Changes to a minibinder against an HTH domain protein

Target, an HTH domain protein: MSESSRDGAQSWTESMSARDRIRAVAETLREPRSVNWISEQADAAWSTTNEELQDLVDQGQLRRVEAGKTTRYQPDYTRLLFEEIRTLIEENTREELRNELAAITEEIEEWQATYNVETWEELEQSLADGDLTSAELRDRRDVIAFWRENEEDRRLIKHALELYSDVEAAREQMTDVADRATS

Starting binder: RGFFMQRYAERLADVGDPDFYVWFIEQYLPSKADELAELIGDDSLSLEEKKQAFLDFVRSLFQ

Computed backbone of the complex, before any changes:
């Protein structure tokens, strides 16, 4: 029985096929989840969910994670990470990436100064302060979420800058092989 | 900024159900879900207009 009051009903579960619902839920995962959990979120039969998750693992979209006797699924974060790094290198120059890194760093520094903290974890600890209004708590929670995203982006860009020459060299090597095969 | 979230939003925009867009935002930034729901709850908007509004909304969260 759903407790959500936002649409009263989850109309997307009525308009999407079961396999599309399972794929959509699985692609948004931030942590490993069981077949039961995904089945419940997607409003799909357990057996259909299990089959689709196995298909997605076979296609390389998901990884299977074993925790004791429980099988869980998550996106292939290693593959996704390298795909994001490749996209950053392909779509940007080194200078553009350095400029973006500087802009992210400046935004984090502005939050550090505004809240007199060094990390988003310290800002998160401040939420226990009983002197904050509901509005102040909401604003800090939003900053924490954006700061966490910026930390991920900063990590990605640092990796992209470290790997820039290697990814460019590997891409040129693949182009050279294709050219030799066709000429 | 927000490269993972924007990438996921682009892949999900073709799903074609605005309630799923709200569900997605609720997973990442729950404080923004009501704002999105209000933005795309206008019945006069076509599905394509709601899709574009969702993508613009996600982009605006990161500037």
């Amino acid at each position: 029985m759903s407790e959500s009051s936002r649409d009263g009903a989850q109309s997307w579960t009525e308009s999407m096929s079961a396999r599309d619902r399972i794929r959509a839920v699985a692609e948004t995962l931030r942590e490993p989840r069981s077949v039961n959990w995904i089945s419940e979120q997607a409003d799909a039969a357990w057996s259909t969910t299990n089959e689709e998750l196995q298909d997605l693992v076979d296609q390389g979209q998901l990884r299977r994670v074993e925790a004791g006797k429980t099988t869980r699924y998550q996106p292939d974060y290693t593959r996704l990470l390298f795909e994001e790094i490749r996209t950053l290198i392909e779509e940007n120059t080194r200078e553009e990436l350095r400029n973006e890194l500087a802009a992210i760093t400046e935004e984090i520094e502005e939050w550090q100064a505004t809240y007199n903290v060094e990390t988003w974890e310290e800002l998160e600890q401040s939420l226990a302060d009983g002197d904050l209004t509901s509005a102040e708590l909401r604003d800090r929670r939003d900053v924490i979420a954006f700061w966490r995203e910026n930390e991920e982006d900063r990590r990605l860009i640092k990796h992209a800058l470290e790997l820039y020459s290697d990814v460019e060299a590997a891409r040129e090597q693949m182009t050279d092989v294709a050219d030799r095969a066709t000429s | 900024r927000g490269f993972f979230m924007q990438r996921y939003a682009e892949r999900l925009a073709d799903v074609g159900d605005p309630d799923f867009y709200v569900w997605f935002i609720e997973q990442y930034l729950p404080s923004k879900a009501d704002e999105l729901a209000e933005l795309i709850g206008d019945d006069s908007l076509s599905l394509e207009e709601k899709k574009q509004a969702f993508l613009d909304f996600v982009r605006s969260l990161f500037q």

All structures and binding effects here are model predictions, so experiments might show something different.

1. Problem: The starting binder has no reliable pose, so its contacts are unknown. What's the verdict on F3N/V22W, in its first and second helices? Solution: Unfavourable, with weaker predicted binding. This design also lacks a reliable pose, leaving no contacts to explain the result, and both changes are dropped.

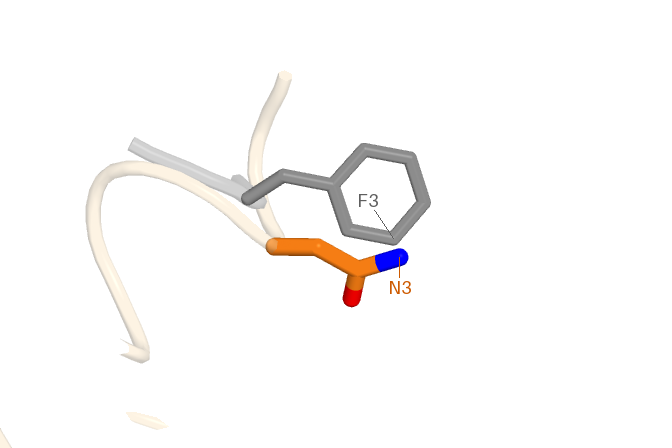
F3N, with the starting binder overlaid on the new pose: the old side chain is gray, the new one orange, and target residues, otherwise blue, are too distant to draw. In every panel, a dashed line is a polar contact in that particular model; the text goes by what most predictions agree on, which may be fewer bonds.

2. Problem: F3Y adds a hydroxyl to the same first-helix phenylalanine, which has no known partners. Does this variant bind less well than the parent? Solution: No, it is predicted to bind better and becomes the parent. Y3 rests against target E84, L88, D153, L156 and I157, and its backbone hydrogen-bonds to D153. Tyrosine plausibly suits a hydrophobic patch bordered by acids, though no specific bond accounts for the hydroxyl's benefit.

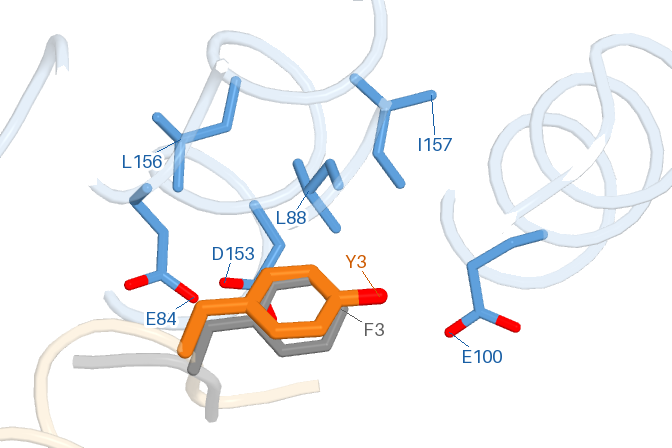
F3Y among target E84, L88, E100, D153, L156 and I157.

3. Problem: Binder F4, in the first helix, touches target Y77, L80, L81, E152 and L156. Binder Y28, in a loop, lies against target R30 and hydrogen-bonds to the T28 backbone. Could F4M/Y28N weaken the interaction? Solution: Unlikely; it should strengthen it greatly, and both changes are kept. M4 meets target E84, E152 and L156, while N28 hydrogen-bonds to target R30. Flexible methionine may fit more easily than a rigid ring, but either change could be responsible.

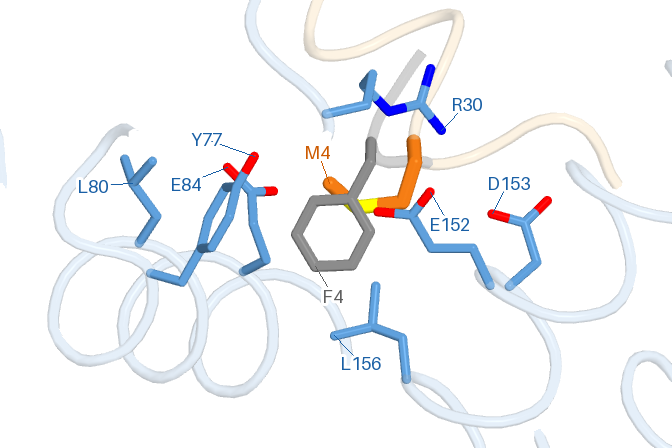
F4M with target R30, Y77, L80, E84, E152, D153 and L156.

4. Problem: The binder's first-helix Y8 touches target T28 and R30 and hydrogen-bonds to the L29 backbone, while its third-helix S31 hydrogen-bonds to target D142. Does binding survive Y8F/S31G intact? Solution: No, predicted binding weakens sharply and the pose becomes uncertain, so the parent stays. Each change removes a bonding hydroxyl, and glycine may also loosen its helix; their effects cannot be separated.

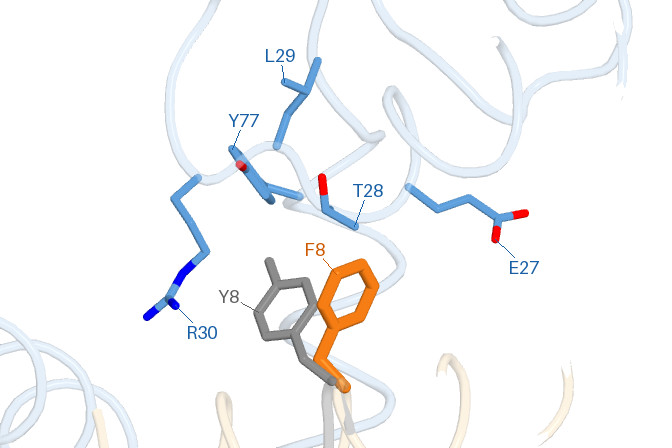
Y8F overlaid on the parent's pose, beside target E27, T28, L29, R30 and Y77.

5. Problem: Binder Y3 now sits against target E84, L88, D153 and L156. What's the verdict on Y3R? Solution: Unfavourable, with weaker binding expected, so tyrosine remains. R3 keeps the backbone bond to target D153 but packs only against L88, and binder F24 loses contact with target T28. Despite the nearby acids, a positive charge apparently cannot replace the ring's broad packing surface.

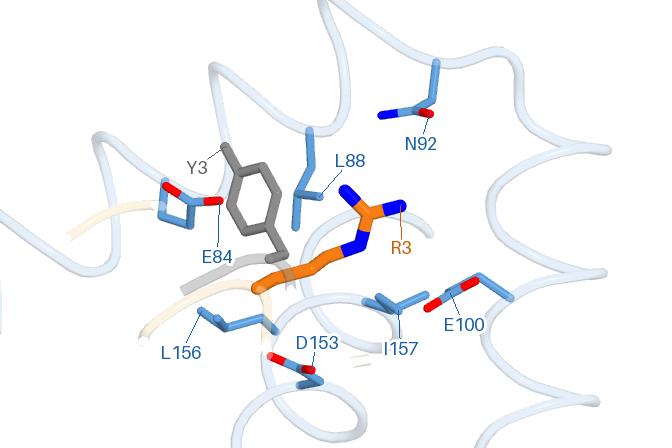
Y3R with target E84, L88, N92, E100, D153, L156 and I157.

6. Problem: E26, in the binder's second helix, has no consistent target partner. Does the E26W variant bind less well than the parent? Solution: Yes, far less well in the prediction, and it is discarded. No dependable pose emerges. The contacts do not explain this, though losing a negative charge near target R6 may matter.

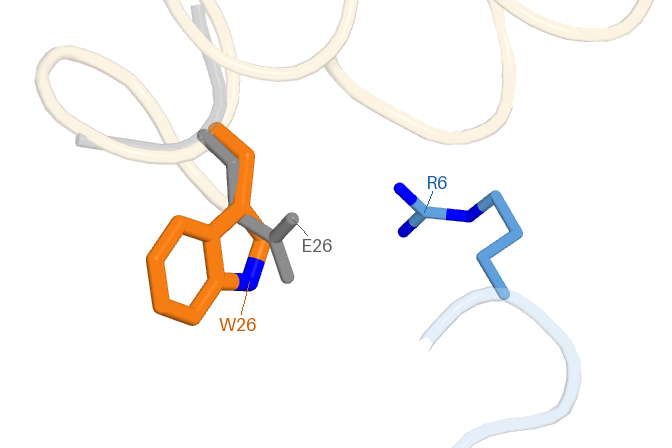
E26W overlaid on the parent's pose, near target R6.

7. Problem: Binder D17, in a loop, touches target W12, while binder E26 still lacks a steady contact. Could D17N/E26H weaken the interaction? Solution: Yes, it is predicted to, and neither change is kept. N17 still touches target W12 and H26 finds no partner, but binder Y8 loses its bond to the target L29 backbone. Removing two negative charges may be the cost, though neither change is tested alone.

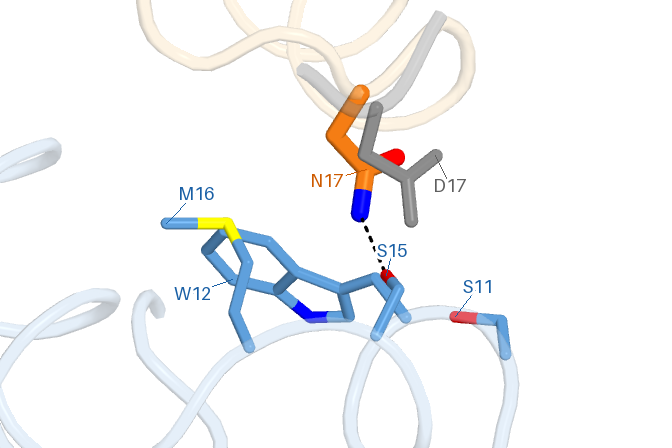
D17N beside target S11, W12, S15 and M16.

8. Problem: R1, at the binder's tip, touches target I104, and its second-helix F20 lies against target W12, A24 and V25. Does binding survive R1N/F20L intact? Solution: No, modelled binding falls steeply, with no trustworthy pose, and the parent stands. Leucine may cover the hydrophobic patch less fully than a ring, although the shorter, uncharged N1 could also be to blame.

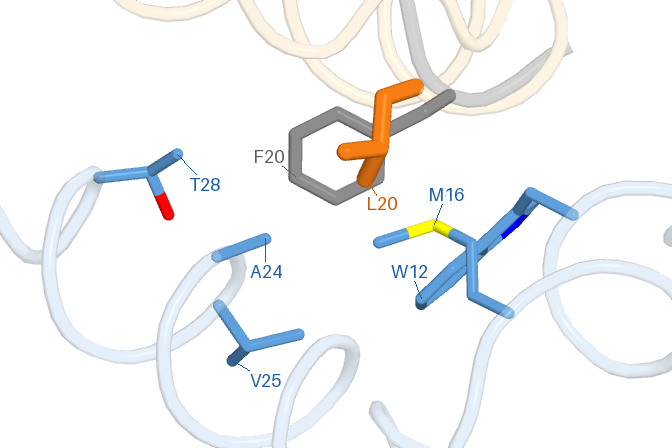
F20L overlaid on the parent's pose, with target W12, M16, A24, V25 and T28.

9. Problem: W23, in the binder's second helix, contacts target V25 and Q41 and hydrogen-bonds to the latter. What's the verdict on W23N? Solution: Strongly unfavourable, with much weaker predicted binding, so it is dropped. The binder can no longer be placed reliably. Asparagine can form hydrogen bonds, but probably lacks the reach and packing surface needed here.

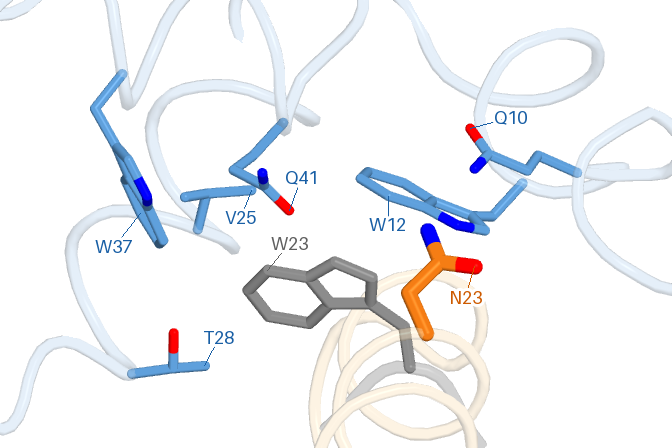
W23N overlaid on the parent's pose, with target Q10, W12, V25, T28, W37 and Q41.

10. Problem: The binder's first-helix L12 leans on target T28, and its W23 on target V25 and Q41. Does the L12S/W23Y variant bind less well than the parent? Solution: No, it is expected to bind better, and both changes carry forward. S12 only grazes target T28, while Y23 touches target W12 and Q41 and keeps the hydrogen bond. Binder R7 gains a salt bridge to target E83 and binder R11 a bond to the target E27 backbone, though binder Y8 loses its bond to target L29. The smaller side chains may together let the first helix settle differently.

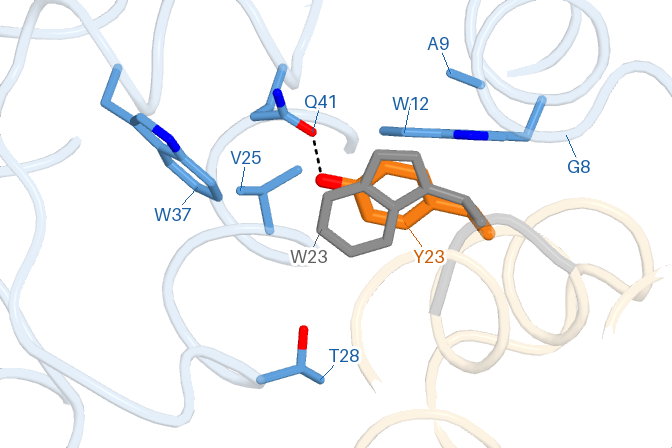
W23Y among target G8, A9, W12, V25, T28, W37 and Q41.

11. Problem: Binder Y8 now nestles against target T28, R30 and L80. Could Y8Q weaken the interaction? Solution: Yes, the predicted loss is large, and tyrosine stays. Q8 merely brushes target R30, the binder shifts, and its Y3 loses contact with target L156. The ring's packing probably helps hold the whole first helix in place.

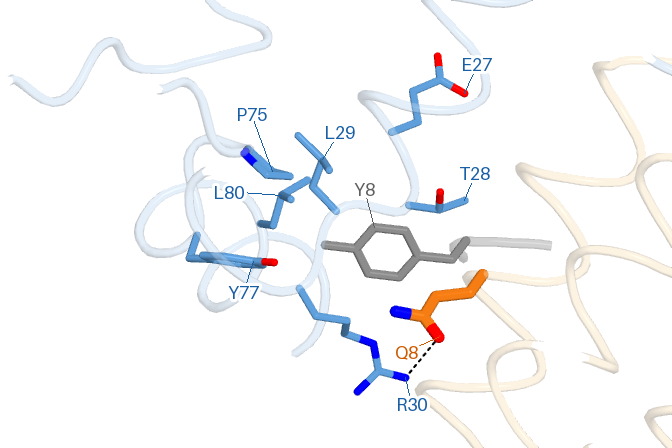
Y8Q with target E27, T28, L29, R30, P75, Y77 and L80.

12. Problem: Binder S12 makes only glancing contact with target T28. Does binding survive S12A intact? Solution: Yes, and it is predicted to improve, making this design the parent. A12 touches target T28 just as lightly, so contacts do not explain the gain. Alanine favours helices more than serine does and may steady the first helix while staying small.

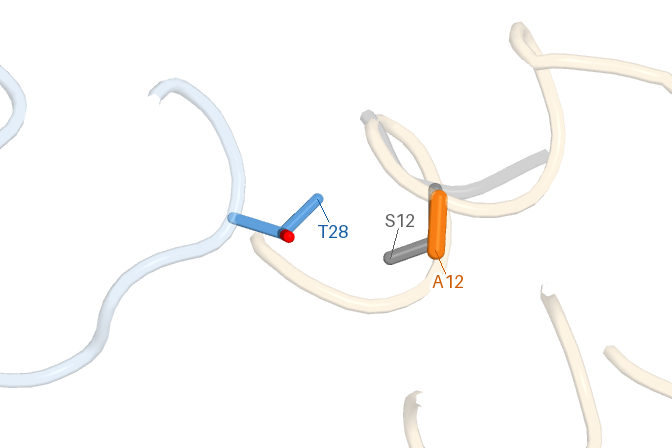
S12A next to target T28.

13. Problem: D19, in the binder's second helix, hydrogen-bonds to target S11 and touches target W12. What's the verdict on D19I? Solution: Very unfavourable, with far weaker computed binding and no settled pose, so aspartate is retained. Isoleucine's side chain cannot make the hydrogen bond, and its branched shape may sit poorly near the start of a helix.

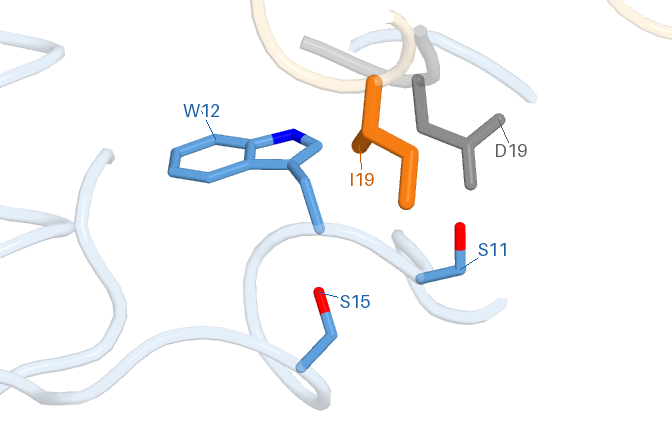
D19I overlaid on the parent's pose, beside target S11, W12 and S15.

14. Problem: In the binder's loops, G2 bonds through its backbone to target D153, and L29 touches target F146. Does the G2R/L29F variant bind less well than the parent? Solution: Yes, less well by prediction, and it is set aside. F29 spreads over target A145, F146 and E149, but R2 scarcely meets target D153. Binder Y3 also loses its backbone bond to that aspartate, while binder M4 gains one and parts from target L81. Rearranging the binder's tip may outweigh the added packing, though neither change is isolated.

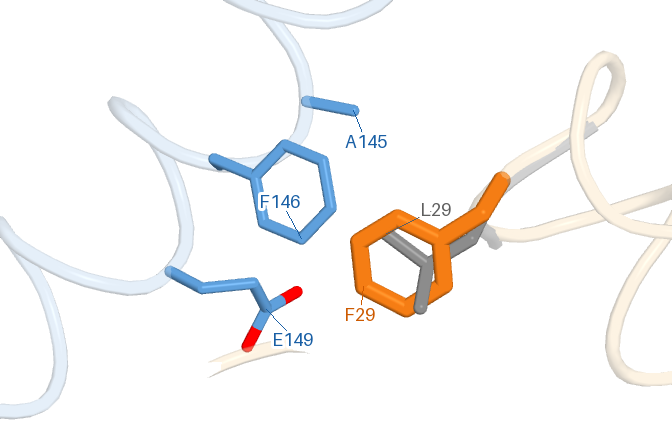
L29F against target A145, F146 and E149.

15. Problem: S31, in the binder's third helix, hydrogen-bonds to target D142. Could S31N weaken the interaction? Solution: Unlikely; predicted binding stays similar, and the parent is kept. N31 still bonds to target D142 and adds packing and hydrogen bonds with target R138. These extra polar contacts may only repay the cost of displacing water.

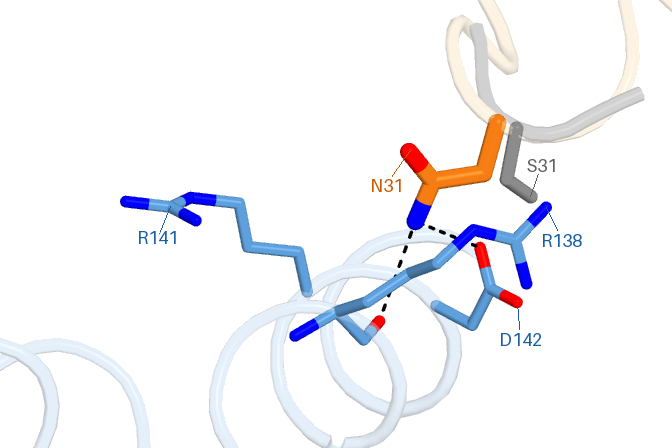
S31N beside target R138, R141 and D142.

The best design is design 12, which carries F3Y/F4M/L12A/W23Y/Y28N and is predicted to bind far better than the start, with a confidently modelled interface: RGYMMQRYAERAADVGDPDFYVYFIEQNLPSKADELAELIGDDSLSLEEKKQAFLDFVRSLFQ

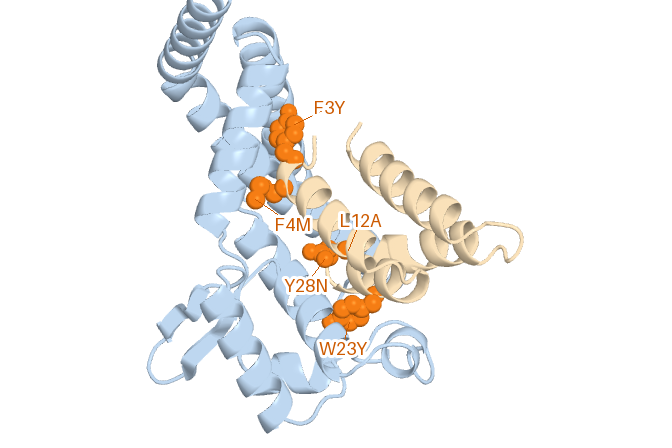
The final complex, with the target pale blue, the binder pale orange and side chains that differ from the start as orange spheres.

The predictions favour a binder whose first helix covers the target's hydrophobic surface around L80, L88 and L156, with tyrosine at positions 3 and 8 and methionine at 4. Methionine's support comes only from its pairing with N28. The backbones of binder G2 and Y3 bond to target D153, while arginines meet the surrounding acids: binder R1 with target E100 and E107, and binder R7 with target E83 and E84. Small, helix-forming alanine suits position 12.

Around target W12, the predictions favour aromatic rings at binder positions 20 and 23, the latter able to bond to target Q41. They also favour keeping the binder's acids: in the final model, D17, D19 and E26 pair with target S15, S11 and R6, respectively. At position 31, either serine or asparagine can bond to target D142.

The changes to avoid, on these predictions, are trading the rings at binder positions 3, 8 or 23 for non-aromatic polar side chains, putting bulky hydrophobic residues at 19 or 26, and possibly crowding position 2.